Researcher: The target is the DNA-directed RNA polymerase sigma-70 factor from Bacteroidales, possibly just one domain of it: MKKFNDRLLLELLKKDDEKAFSLLFESYYVPLCRYARLILKSEQPAEEVVMNVFIHIWENRTRIGIKSSLCAYLFRSVRNRCINYLRDNGPSVYLSDVMVELCCEENRDMEVEELNHFIEEAILSLPDKCRDVFLKSRNEEMSNREIAEQLNISVKTVEAQITKALKAIRSYITDKMVLLCMFF

The starting design is a 67-residue minibinder: SKRREFFKSLGDFINRLFDMAENGDVDPEKIERIAEDFIQESSAEYGINPESLRKLVENLIKIIFLQ

Backbone model:
Amino acid sequence: MKKFNDRLLLELLKKDDEKAFSLLFESYYVPLCRYARLILKSEQPAEEVVMNVFIHIWENRTRIGIKSSLCAYLFRSVRNRCINYLRDNGPSVYLSDVMVELCCEENRDMEVEELNHFIEEAILSLPDKCRDVFLKSRNEEMSNREIAEQLNISVKTVEAQITKALKAIRSYITDKMVLLCMFF
Amino acid sequence: SKRREFFKSLGDFINRLFDMAENGDVDPEKIERIAEDFIQESSAEYGINPESLRKLVENLIKIIFLQ
Repeated sequence: MKKFNDRLLLELLKKDDEKAFSLLFESYYVPLCRYARLILKSEQPAEEVVMNVFIHIWENRTRIGIKSSLCAYLFRSVRNRCINYLRDNGPSVYLSDVMVELCCEENRDMEVEELNHFIEEAILSLPDKCRDVFLKSRNEEMSNREIAEQLNISVKTVEAQITKALKAIRSYITDKMVLLCMFF
Repeated sequence: SKRREFFKSLGDFINRLFDMAENGDVDPEKIERIAEDFIQESSAEYGINPESLRKLVENLIKIIFLQ
């Protein structure tokens, strides 16, 4: 799950390993679509751009020279295709604003913003009851006793749900941090 | 690269916070010092906007540590 996985993945792709391609797709599709949606402000074109990046990678897998980061390559590829899409289909004023924003992409604030999205995704991925208890604790600032009374469950059950939520959130963020370390 | 180094540092910081919470190491002054040190070091070393990073760090602390 480290830098070696990045190099191994690329080597397997060069050998036509479809499982390596599926792993690549499963690892990056959602983050890339979110990134493209920020640029294009539309879901369908964003998904199309990202799919075209993956098609291009598969078709050219033996020729692609990725020297530093697979993740940086993927995000840059999506960005460039989004810019091309806006050039062909968007107002020129918006394209100028987008180009200014993308030049600031070398600003590390973008990486921070992406992690905030992963935190939100981790919470949304919790089982419904677990998420409900967790949000009451952290967003509504309710004590464990107050939550227990409102939901008609024991304080011990509330504590167990919060512990379960934290373990799941940690696992989710840890997996995404591995991706960020590999890719940025 | 500096970007990769930042994410490695950020990952280490996040894991440290979770480890502290799991071990019952929840002294607010200690947590704040660790967080402030990380924010200052990251801003100086990697050029990260300290206000953006502070918002992330405050969100992490709110998520990880019990009120």

Where do they meet?

Modeller: On a largely helical surface of the target. The binder's first helix lies along the target's Arg170, Ile173, Met177, Leu180, Cys181 and Phe184, while its third helix covers Val112, Leu115, Asn116, Ile119, Phe134 and Arg138. Every residue I number above 100 belongs to the target. All the structures and outcomes reflect a computational view of the interface, and none is a laboratory measurement. Each mutant is compared with the parent sequence, meaning the best design so far.

Researcher: Do R4Q and N15E together tend to improve or spoil binding?

Modeller: They are predicted to do neither, so the parent sequence stays. Both sit in the first helix. Gln4 skims the target's Phe184, as Arg4 did. Glu15 turns a faint contact into a salt bridge with Arg170 and a hydrogen bond to Thr174. Losses elsewhere may offset that, including the binder's hydrogen bonds from Tyr46 to Arg108 and from Asn49 to Asp109.

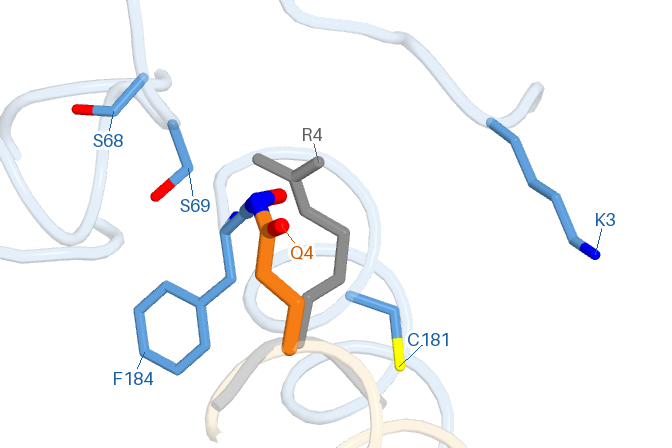
R4Q near the target's Cys181 and Phe184, with the old side chain in gray, the new one in orange and target residues in blue. Dashes in these pictures mark polar contacts in a single prediction; some don't hold up in repeat predictions, and the text doesn't count them.

Researcher: Could R3M boost binding?

Modeller: Yes, the prediction is a boost, and this mutant becomes the parent sequence. Met3, early in the first helix, gives up arginine's salt bridge to the target's Glu111 but still rests against Phe184. Next door, the binder's Arg4 gains a hydrogen bond to the backbone of Cys181. An exposed salt bridge is often worth little, and a flexible nonpolar side chain may suit the aromatic ring better.

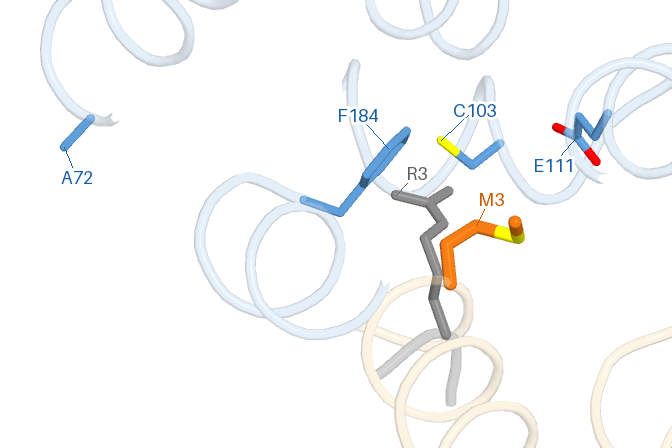
R3M with the target's Glu111 and Phe184.

Researcher: Does combining I48V, I63V and L66P weaken or strengthen the association?

Modeller: It strengthens the modelled association, and all three are carried forward. Val63, in the third helix, keeps isoleucine's contacts with the target's Phe134 and Ile169, along with the backbone hydrogen bond to Arg138. In the loops, Val48 only brushes Val112, and Pro66 makes less contact with Arg138 than leucine did. These contacts don't explain the gain, and no single mutation can take the credit.

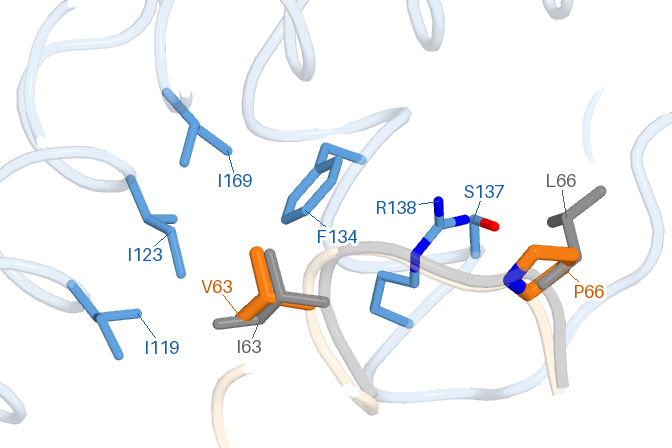
I63V and L66P near the target's Phe134, Arg138 and Ile169.

Researcher: What is the consequence of F7L with K55R?

Modeller: Improvement, as predicted, so both join the parent sequence. Leu7, in the first helix, gives up phenylalanine's contacts with the target's Glu111 and Leu115, keeps Met177, Leu180 and Phe184, and adds Cys181. In the third helix, Arg55 grazes Asn116 just as lysine did. Leucine may fit that hydrophobic patch more neatly, though the two mutations aren't separated.

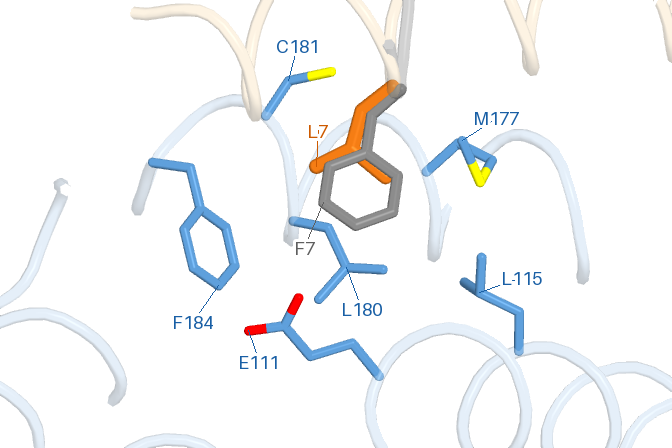
F7L among the target's Glu111, Leu115, Met177, Leu180, Cys181 and Phe184.

Researcher: How would you summarise L7A, L10I and L56G together?

Modeller: Greatly reduced binding is expected, and they are dropped. Of leucine's partners, Ala7 retains only the target's Cys181. Nearby, Ile10 loosens the contact with Met177. In the third helix, Gly56 has no side chain to cover Val112, Leu115 and Asn116, and glycine also tends to destabilise helices. Hydrophobic contact thins along both helices at once, which probably explains the drop.

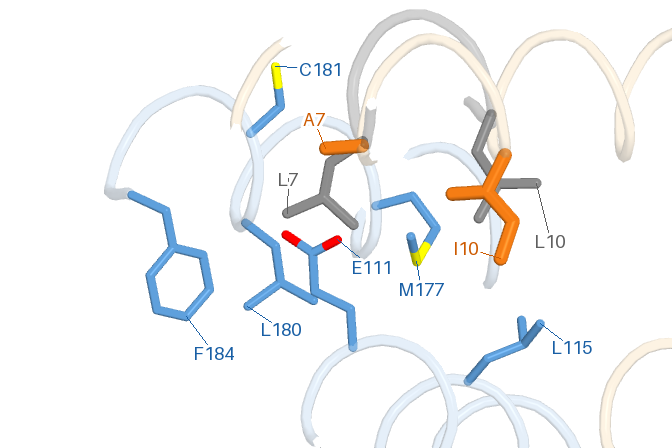
L7A and L10I near the target's Met177, Leu180, Cys181 and Phe184.

Researcher: Do F18E, G47Q and P66D help or hurt?

Modeller: They hurt badly in the prediction, which no longer places the binder reliably, so I can't describe new contacts. In the parent sequence, Phe18 of the first helix lies against the target's Leu166, Ile169 and Arg170, whereas loop residues Gly47 and Pro66 make little or no contact. A charge on that largely nonpolar patch is the likeliest cause, but it isn't isolated.

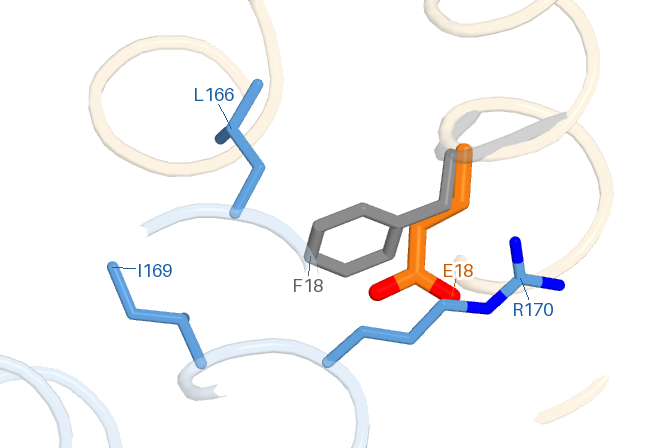
F18E, overlaid on the parent sequence's pose, with the target's Leu166, Ile169 and Arg170.

Researcher: Would I14T with F65I improve or spoil binding?

Modeller: Neither, on the computed result, and they aren't kept. In the first helix, the smaller, more polar Thr14 makes only light contact with the target's Ile173, where isoleucine sat firmly. Ile65, in the binder's tail, is as marginal to Arg138 as phenylalanine was. Both positions seem to have some latitude.

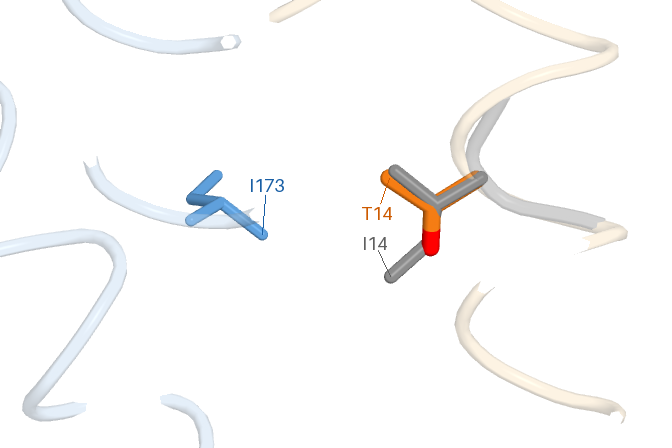
I14T beside the target's Ile173.

Researcher: Could L7V and K62D strengthen binding?

Modeller: No, a sharp reduction is predicted. The shorter Val7 still reaches the target's Leu180 and Cys181 but loses Met177 and Phe184. In the third helix, Asp62 reverses the charge and loses the backbone hydrogen bond to Arg138, and the binder's Ser1 lets go of Phe184. Either mutation could be responsible, although valine, like alanine, looks too short for position 7.

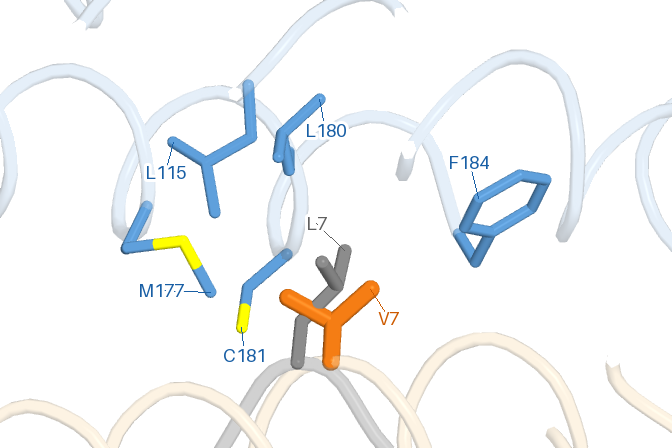
L7V with the target's Met177, Leu180, Cys181 and Phe184.

Researcher: Does F18A alone weaken or strengthen the association?

Modeller: It weakens the predicted association severely. Ala18 keeps contact with the target's Arg170 but cannot reach Leu166 or Ile169, and the binder's Ile14 loses Ile173 too. Because this is a lone mutation, the loss can be assigned to position 18. The ring appears to anchor this end of the first helix by covering nonpolar surface.

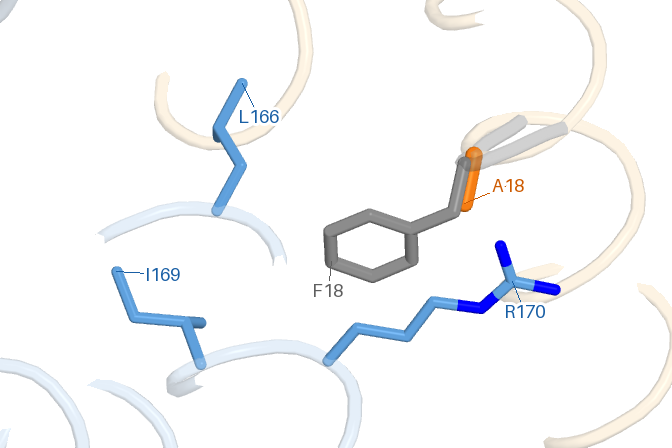
F18A facing the target's Leu166, Ile169 and Arg170.

Researcher: Give me a word for S1A, I14M and L56E together.

Modeller: Decline, and a steep one by prediction. Ala1 loses serine's hydrogen bond to the backbone of the target's Phe184, while Met14 extends beyond Ile173 to Leu115 and Met177. Glu56 hydrogen bonds to Asn116 but abandons Leu115 and brings its charge up against Val112 and Glu113. The binder's Phe18 also loses Ile169, and Lys62 its bond to Arg138. I suspect the new bonds cannot repay putting an acid beside nonpolar and acidic neighbours.

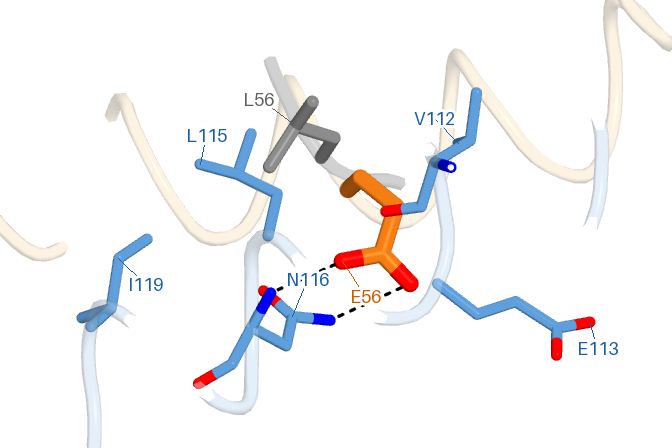
L56E near the target's Val112, Glu113, Leu115 and Asn116.

Researcher: What is your summary of N49D?

Modeller: Essentially unaltered binding is expected, so the parent sequence stands. This loop residue hydrogen bonded to the target's Asp109 in the starting design, but by now neither asparagine nor aspartate holds a lasting contact. That is probably why the added charge matters so little.

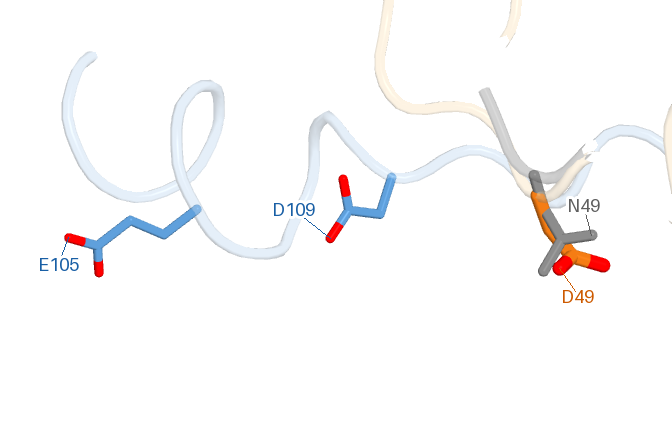
N49D with the target's Glu105 and Asp109.

Researcher: Does P66N help or hurt?

Modeller: Neither, in the prediction, and proline stays. Asn66 sits more closely against the target's Arg138, and the binder's Lys62 gains a salt bridge to Glu141. Meanwhile, Ile64 loses its backbone hydrogen bond to Arg138, Gln67 leaves Glu141, and Ser1 loses its bond to Phe184. The changes seem to cancel.

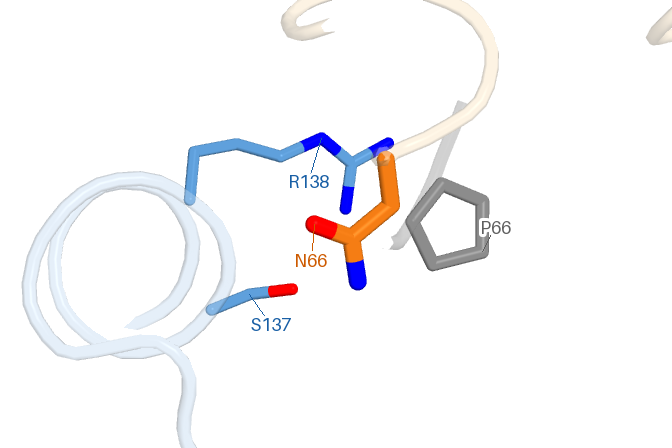
P66N beside the target's Ser137 and Arg138.

Researcher: Do S1D and F65W tend to improve or spoil binding?

Modeller: They are predicted to spoil it. At the binder's N terminus, Asp1 loses the hydrogen bond to the backbone of the target's Phe184. Trp65, despite its bulk, still only skims Arg138, and the binder's Phe18 slips off Ile169. The P66N mutant lost the same Ser1 bond without penalty, so the new charge or the shift at Phe18 may matter more.

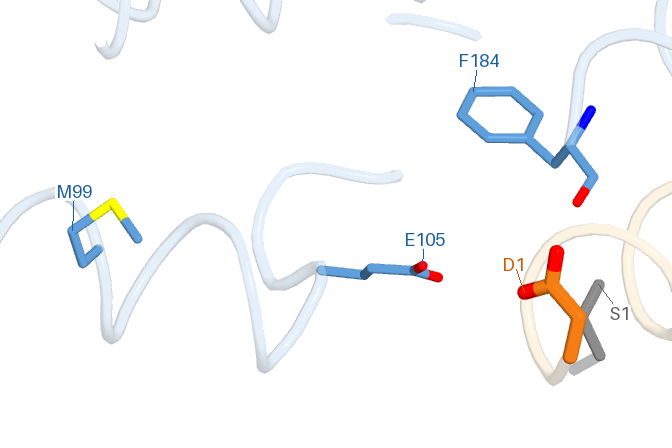
S1D with the target's Glu105 and Phe184.

Researcher: Could Q67H give binding a boost?

Modeller: No, modelled binding stays about level, and glutamine is retained. At the binder's C terminus, histidine leans on the target's Glu141 just as glutamine does. One polar side chain seems to serve as well as the other here.

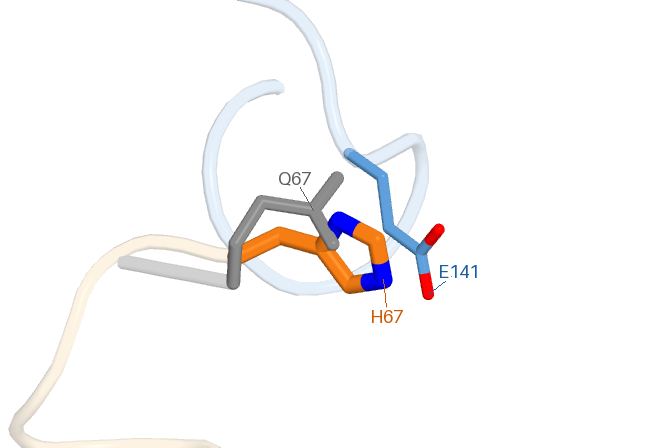
Q67H next to the target's Glu141.

Researcher: Do V48E, L56F and P66N weaken or strengthen the association?

Modeller: The predicted association hardly moves, so they aren't adopted. Phe56 keeps leucine's contacts with the target's Val112, Leu115 and Asn116 and adds Ile119. Glu48 loosens the loop's contact with Val112, while Asn66 again draws closer to Arg138. Effects could be cancelling, but position 56 appears to accept a larger hydrophobic residue, whereas the mutants carrying glycine or glutamate there fared badly.

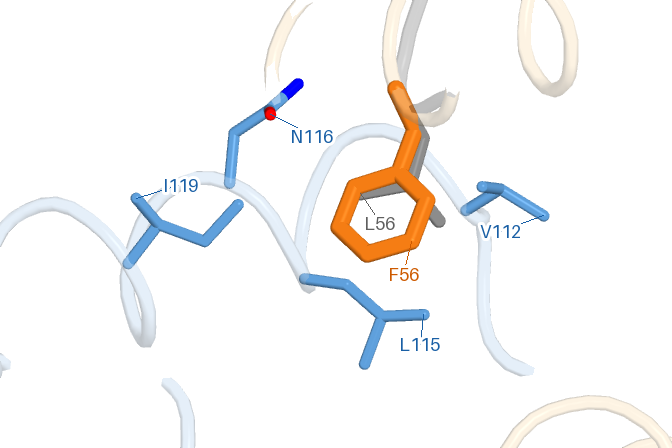
L56F with the target's Val112, Leu115, Asn116 and Ile119.

Researcher: What verdict describes F18D, V63F and Q67D combined?

Modeller: Decline, and a large one, with no dependable binding arrangement predicted. Asp18 replaces the ring that covered the target's Leu166 and Ile169. Phe63 adds bulk where valine fitted against Phe134 and Ile169, and Asp67 puts an acid where glutamine met Glu141. All could contribute, though F18A suggests that losing the ring would be enough.

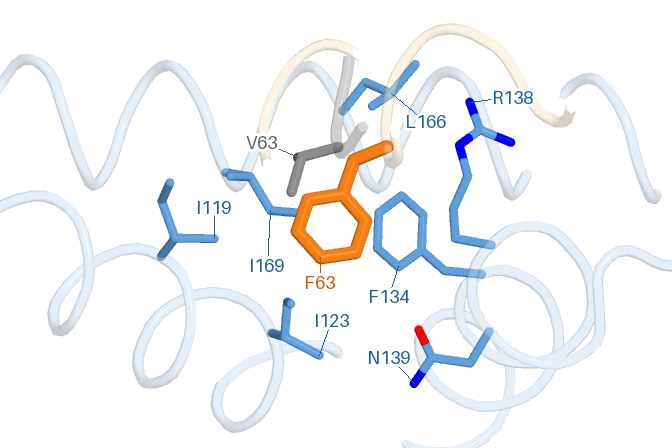
V63F among the target's Ile119, Phe134, Arg138 and Ile169.

Researcher: How would you sum up N15P, L60F and V63N?

Modeller: Reduced binding is predicted, so the parent sequence is unchanged. Pro15 loses asparagine's hydrogen bond to the target's Arg170 and may distort the first helix. Phe60 keeps Ile119 and adds Ile173. Asn63 preserves the backbone hydrogen bond to Arg138 but trades Phe134 and Ile169 for Ile119, and the binder's Lys62 loses its own bond to Arg138. Either the proline or a polar group in that hydrophobic pocket could account for the result.

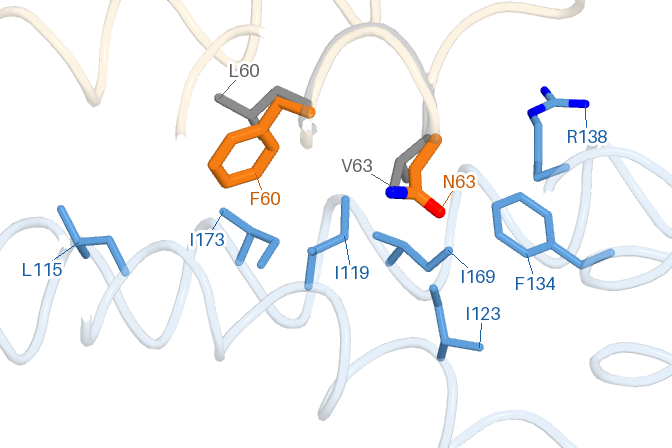
V63N and L60F near the target's Ile119, Phe134, Arg138, Ile169 and Ile173.

Researcher: Which design comes out best overall?

Modeller: The one carrying R3M, F7L, I48V, K55R, I63V and L66P: SKMREFLKSLGDFINRLFDMAENGDVDPEKIERIAEDFIQESSAEYGVNPESLRRLVENLIKVIFPQ

It is predicted to bind far better than the starting design, with a confidently modelled interface.

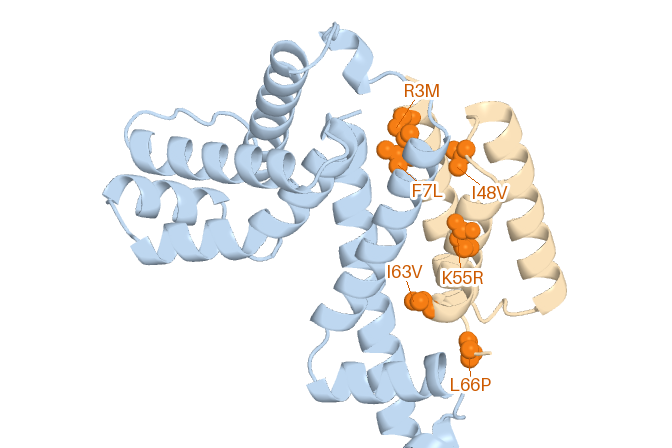
The final complex, with the target in pale blue, the binder in pale orange and side chains that differ from the start as orange spheres.

Researcher: So what does this target want from a binder?

Modeller: The predictions favor hydrophobic side chains of suitable size along two helices. The clearest case is the binder's Phe18, over the target's Leu166, Ile169 and Arg170. They also favor methionine over arginine at position 3, beside Phe184. Mutants with several changes point to leucine at 7 for the patch from Met177 to Phe184, leucine or phenylalanine at 56 for Val112 and Leu115, and a compact aliphatic residue at 63 for Phe134 and Ile169.

Polar contacts frame that core in the final model: the binder's Asn15, Asp19 and Glu22 engage Arg170, Asn59 bonds to Asn116, and residues 62 to 64 make backbone hydrogen bonds to Arg138. Extra polar bonds don't by themselves bring a predicted gain, and positions 49, 66 and 67 tolerate some variation. Above all, the predictions argue against shrinking Phe18. Less firmly, they argue against shortening Leu7, placing acids at 18 or 56, glycine at 56, a polar residue at 63, or proline within the first helix.